# Reviewing a minibinder interface against WhiB

The target is the transcriptional regulator WhiB from Streptosporangiales, and the sequence used here may represent a single domain of it.

Target sequence: MLNPDKHWTDYAICRGADPELFYPINYTVPVMAEQVEAAKAICGNCPVKAECLDWALRAGEPDGIWGGTTPEERRYIRREMRRGERTGRIVAA

The binder is an 80-residue minibinder with this starting sequence: SSKERELQELAKRIRRKANELLPQMKEKFREIVIASLVVMAREKAKGMSVPEAERQIMAPFERYALRRRLRLAGLIPNPP

The site mixes nonpolar and acidic surfaces. In the starting model, binder helix 2 lies against target I25, V29 and M32, while helix 3 also meets I25 and reaches the target's acidic E20, E61 and D63. The binder's C-terminal tail extends to a patch that includes target W8, A12, C14, R15 and W55.

All structures and binding outcomes described here are computational estimates, and none has been measured. Each round makes one substitution in the incumbent, the best design up to that point.

## The helices along the site

Round 1 makes P60H in binder helix 3, where the proline has no steady contact with the target. The result is a predicted gain, and H60 is carried forward. The histidine rests against target I25 and hydrogen bonds to its backbone. Elsewhere, binder A35 meets target V31, binder M40 leaves target V29, and binder Y64 loses its hydrogen bond to the backbone of target Y23. The new contact could explain the gain, but so could the removal of proline, which lacks the backbone NH that a regular helix uses.

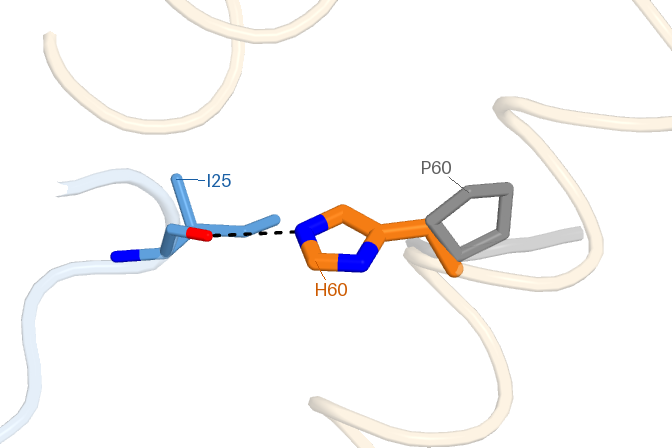
P60H is shown beside target I25, with the old side chain in gray, the new one in orange and the target in blue. Each close-up shows one of several predicted models, with close polar atoms joined by dashes; the text goes by what most predictions agree on, which may be fewer bonds.

Round 2 tries F29H in helix 2, where the phenylalanine lies against target D18, E20, L21 and Q35. The variant is about level by the score, so the incumbent keeps F29. Histidine stays against D18 and E20 and adds a hydrogen bond to D18, but it gives up L21 and Q35, and binder A35 parts from target V31. The polar bond may roughly repay the lost packing.

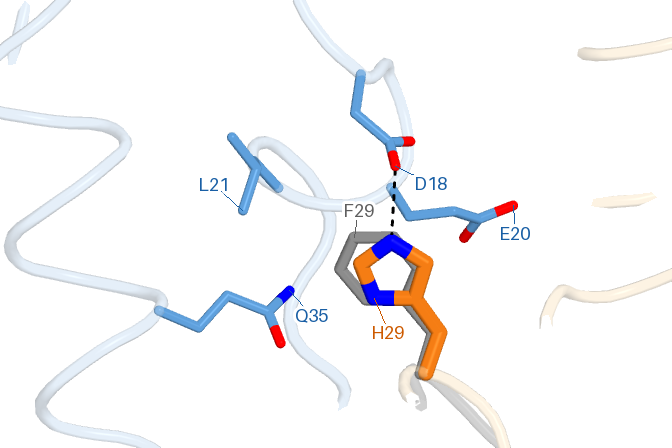
F29H is shown with target D18, E20, L21 and Q35.

Round 3 brings S36A to the same helix, replacing a serine that in the incumbent sits against target M32. The modelled interface improves, and A36 joins the incumbent. Alanine touches the same methionine, so the contacts alone do not explain the difference. Plausibly, a methyl group suits this nonpolar neighbor better than a hydroxyl, which is costly to bury without a partner. Alanine also favors helices more than serine does.

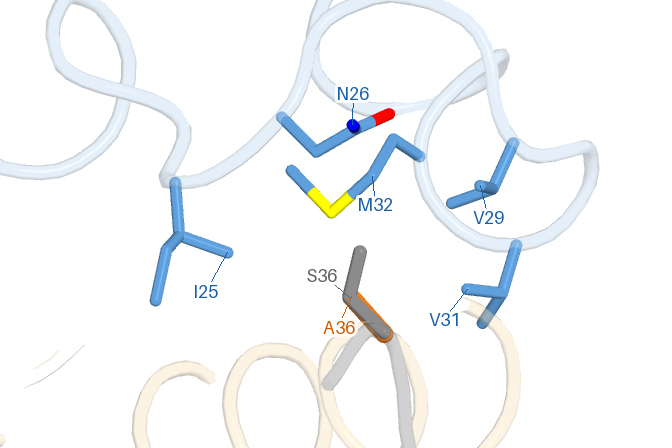
S36A appears among target I25, N26, V29, V31 and M32.

## The tryptophan patch and the aliphatic surface

Round 4 moves to the binder's tail with P77A, at a proline that leans on target W55. There is no appreciable predicted change, and P77 stays. Alanine keeps the W55 contact and also touches target W66, which suggests that a small nonpolar side chain serves here with or without the proline ring.

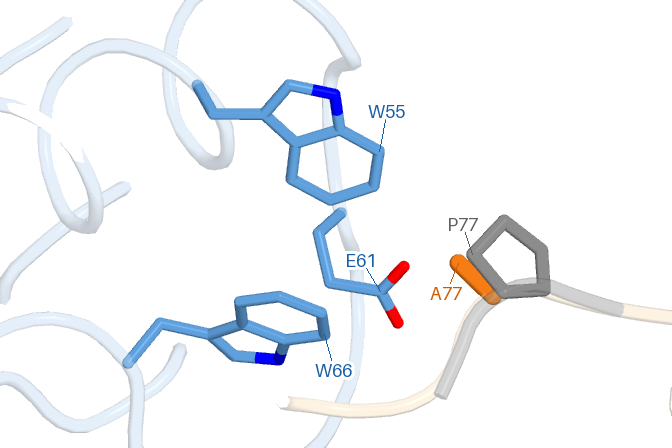
P77A is drawn with target W55, E61 and W66.

Round 5 tests A35Y in helix 2, where alanine touches target V31. The variant is inferior by the score and is set aside. Tyrosine touches V31 too and finds no further partner, so the contacts offer no clear cause. One possibility is that a large ring with a polar tip is awkward to accommodate where a methyl group suffices.

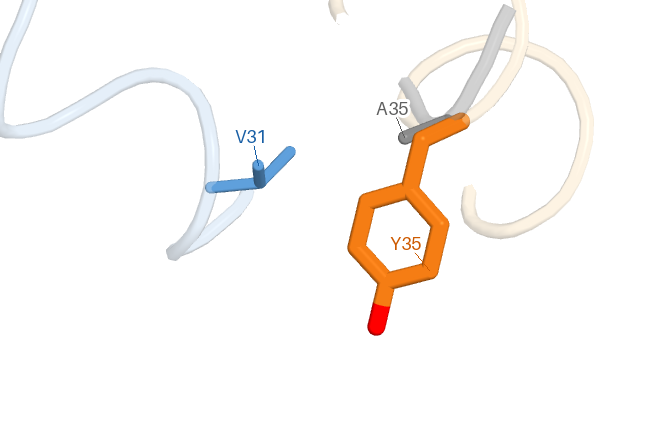
A35Y is shown next to target V31.

## Helix 3 and the target's acidic and aromatic residues

Round 6 makes Y64F, removing the hydroxyl from a binder tyrosine that rests on target I25. The modelled interface holds steady, and the incumbent retains Y64. Phenylalanine preserves the I25 contact. The tyrosine's hydrogen bond to the target Y23 backbone is already absent at this stage, so the ring probably supplies most of what this position contributes.

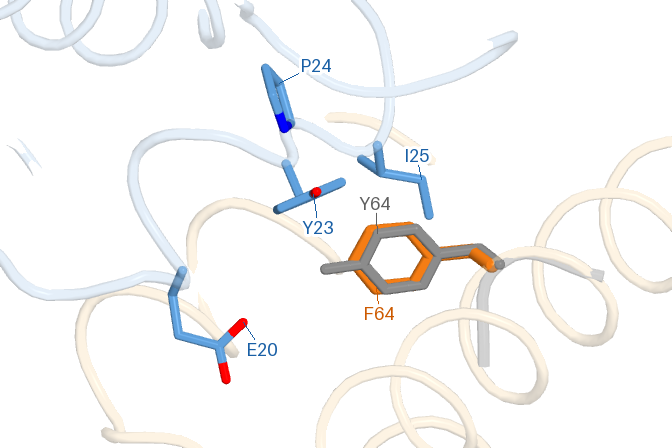
Y64F appears with target E20, Y23, P24 and I25.

Round 7 introduces R67L at an arginine that forms salt bridges with target E61 and D63. The outcome is neither a predicted gain nor a loss, and R67 remains. Leucine only grazes D63 and cannot pair with either charge. These salt bridges may be worth little overall, as often happens when water competes for charged groups.

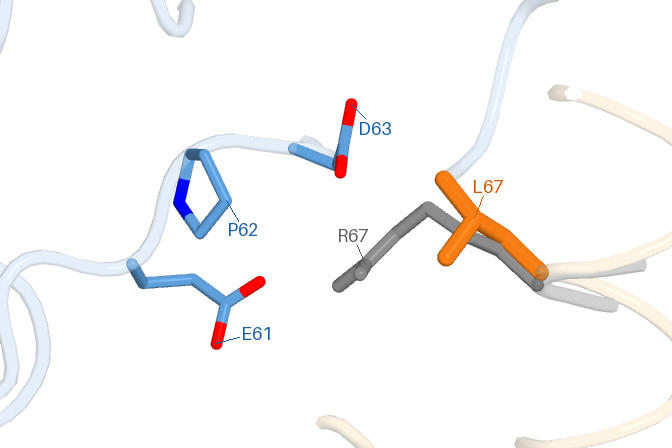
R67L is drawn beside target E61, P62 and D63.

Round 8 changes the neighboring arginine with R68P. The original side chain lies along target E20 and forms a salt bridge with it. The modelled interface deteriorates sharply, and the incumbent stands. Proline makes no lasting contact with the target and the binder shifts its pose, with binder P79 losing target W66 and binder P80 losing target A12. The likely causes are the missing charge pair and a proline distorting helix 3, and this substitution cannot separate them.

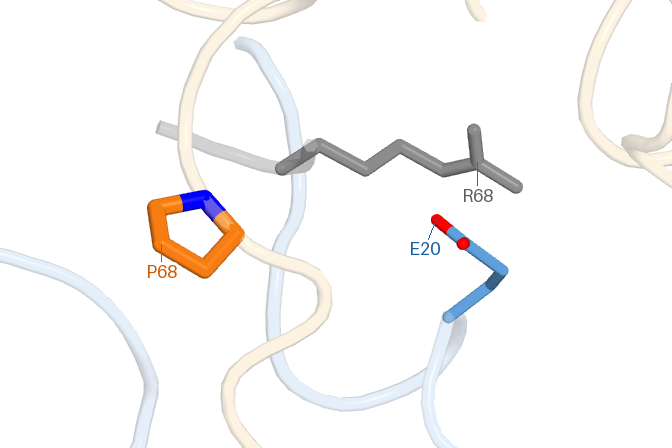
R68P is shown with target E20.

Round 9 tries R71M, farther along helix 3, where arginine lies against target Y23. This brings a predicted loss, so R71 is kept. Methionine also contacts Y23, which leaves the result without an obvious structural explanation. Arginine's positive charge may matter, either through attraction to the aromatic ring or by complementing the acidic surface nearby.

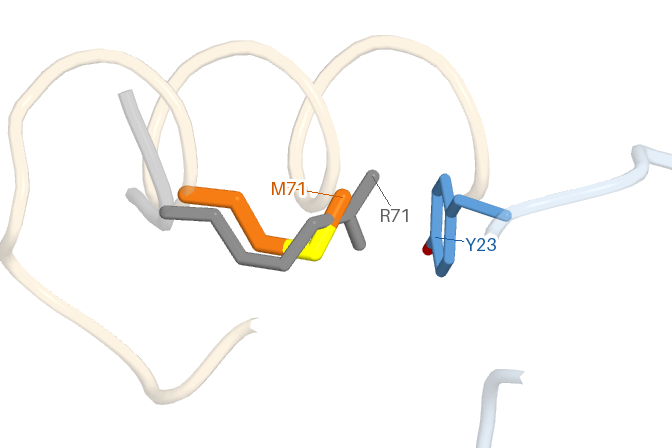
R71M appears beside target Y23.

## The C-terminal tail

Round 10 makes P80E at the binder's terminal residue, which nestles against target A12, C14 and R15. By the score the variant is inferior, and it is dropped. Glutamate only brushes those residues and forms no salt bridge with R15, despite their opposite charges. The patch appears to suit a compact nonpolar ring better than a flexible charged chain.

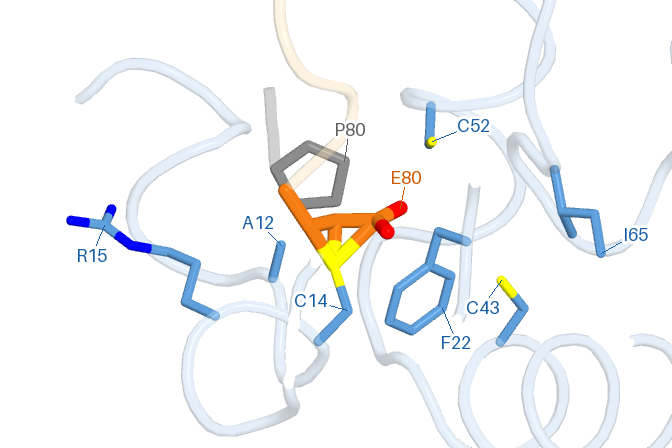
P80E is shown with target A12, C14, R15, F22, C43, C52 and I65.

Round 11 tests P79V at the adjacent proline, which in the incumbent contacts target W66. The variant is superior by the score and becomes the incumbent. Valine settles against target P19 instead, while binder A35 loses its contact with target V31. Releasing the proline's backbone constraint may let the tail sit more comfortably, with a branched nonpolar side chain to meet P19.

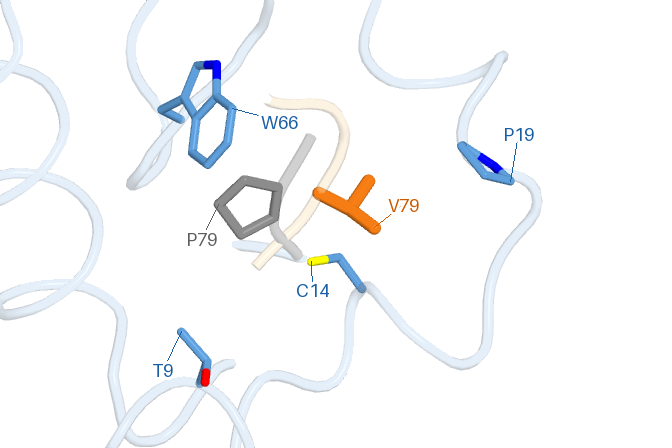
P79V is drawn among target T9, C14, P19 and W66.

## Contacts with the target's loops

Round 12 makes H60K, replacing the histidine that touches target I25 and hydrogen bonds to its backbone. The two designs are comparable by the score, and H60 stays. Lysine lies against I25 without the hydrogen bond. Binder F61 also loses its contact with I25, and binder R63 loses a salt bridge to target D63. The histidine's hydrogen bond therefore looks dispensable.

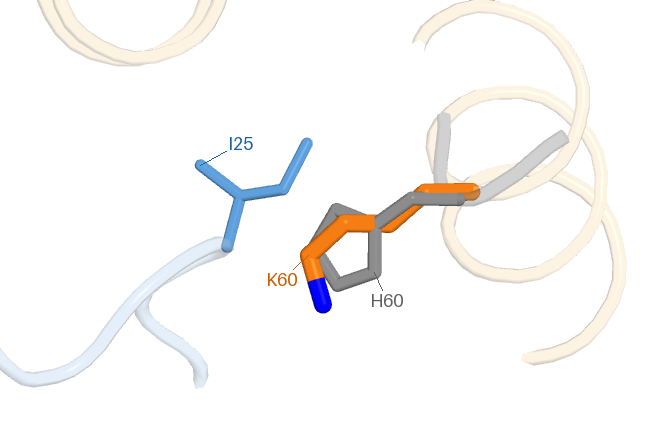
H60K is shown beside target I25.

Round 13 tries R67N, at the arginine that pairs with target E61 and D63 and also rests against D63. The modelled interface fares about the same, leaving the incumbent in place. Asparagine scarcely reaches D63, and binder R63 loses its salt bridge to that residue, but binder R71 gains one. Binder V79 also picks up target C14. Such rearrangement may compensate, although the similar outcome with leucine suggests more simply that position 67 contributes little.

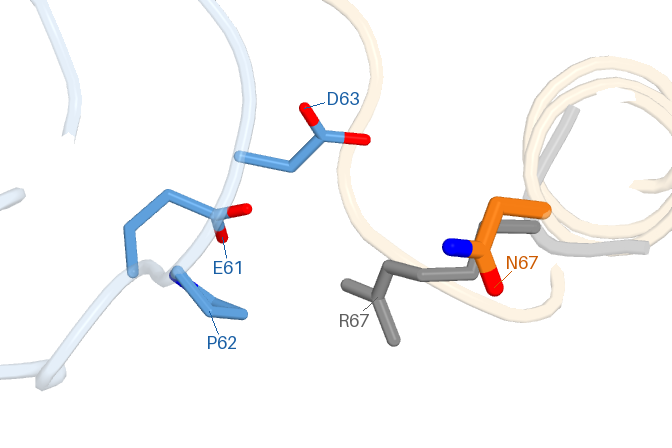
R67N appears with target E61, P62 and D63.

Round 14 places N78M in the tail, where asparagine has only glancing contact with target P19, Y23 and W66. The prediction is essentially unchanged, and N78 is retained. The methionine residue lies against P19 and makes a backbone hydrogen bond to Y23, and binder A35 regains target V31. Binder V79, however, loses P19, so the neighboring tail residues may be trading a contact with no net benefit.

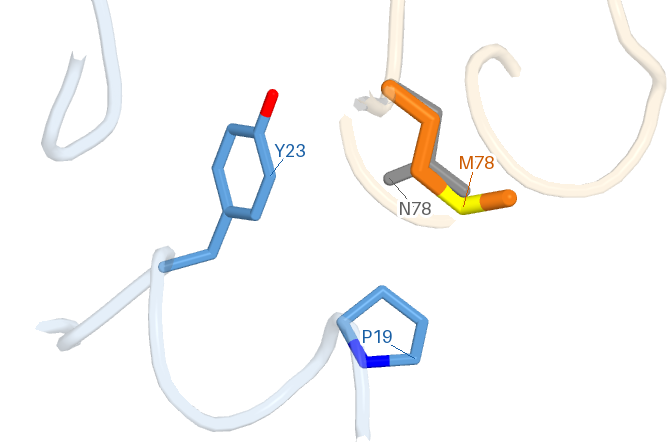
N78M is drawn with target P19 and Y23.

Round 15 makes F61L in helix 3, where the phenylalanine touches target I25. The variant is on a par with the incumbent by the score and is not adopted. Leucine makes only marginal contact with I25, while binder A35 again meets target V31. Other binder side chains surround I25, which may be why a smaller residue is tolerated here.

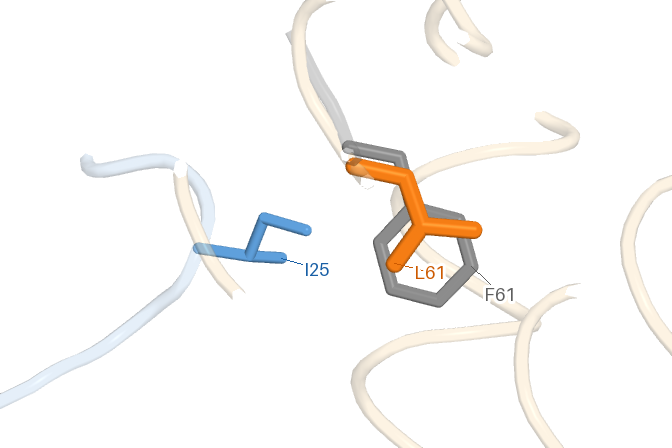
F61L is shown next to target I25.

Round 16 tests H60N, again at the histidine that rests on target I25 and bonds to its backbone. No clear predicted gain or loss follows, and the incumbent keeps H60. Asparagine hardly contacts I25. Since histidine, lysine and asparagine fare alike despite their different contacts, the gain in round 1 most likely comes from taking proline out of helix 3.

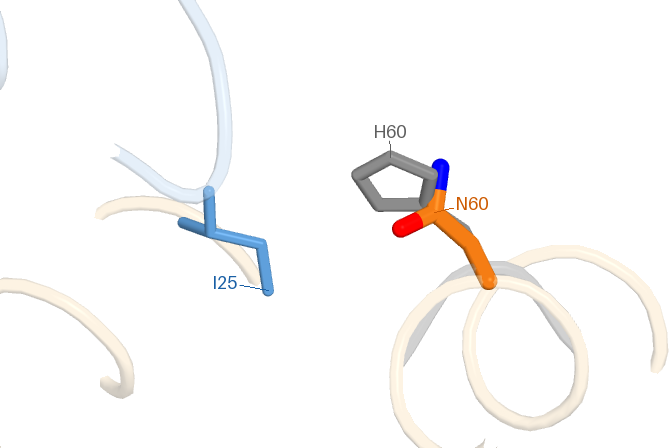
H60N appears beside target I25.

## The whole interface

The best design carries P60H, S36A and P79V. It is far superior to the start by the score, and its interface is predicted with confidence. In this model, binder Y64 hydrogen bonds to target E20 and to the backbone of target Y23.

Final sequence: SSKERELQELAKRIRRKANELLPQMKEKFREIVIAALVVMAREKAKGMSVPEAERQIMAHFERYALRRRLRLAGLIPNVP

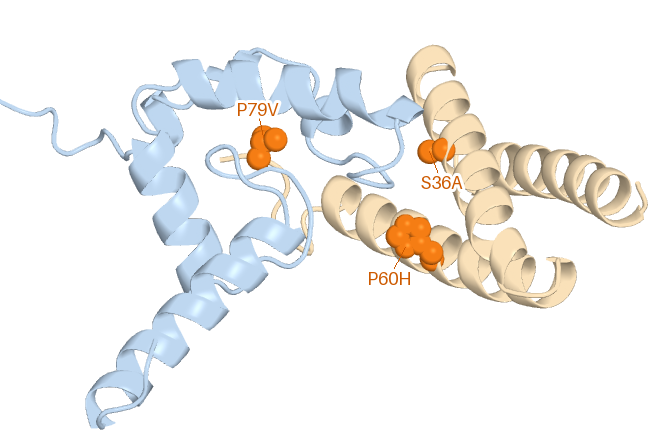
The whole final complex is shown with the target in pale blue, the binder in pale orange and the side chains that differ from the start as orange spheres.

The predictions favor a largely nonpolar helical face over target I25, V29 and M32. Binder V33, L37, F61 and Y64 gather around I25, binder I32 and A36 meet M32, and binder V39 meets V29, although positions 32, 33, 37 and 39 are untested. Alanine is preferred to serine at binder position 36 and to tyrosine at 35. Histidine at 29, leucine at 61 and phenylalanine at 64 are each tolerated.

Along helix 3, the models favor keeping binder R68 against target E20 and binder R71 against target Y23, with the caveat that R68 is compared only with proline. Position 67 does about as well without its salt bridges, and position 60 accepts varied polar side chains, so a polar contact seen in a model is not necessarily an important one.

In the tail, the predictions favor compact nonpolar residues: proline or alanine at 77 against target W55 and W66, valine at 79 against target P19, and proline at 80 by target A12, C14 and R15. The choices they argue against are tyrosine at 35, methionine at 71, glutamate at 80 and, above all, proline within helix 3, whether at 60 or at 68.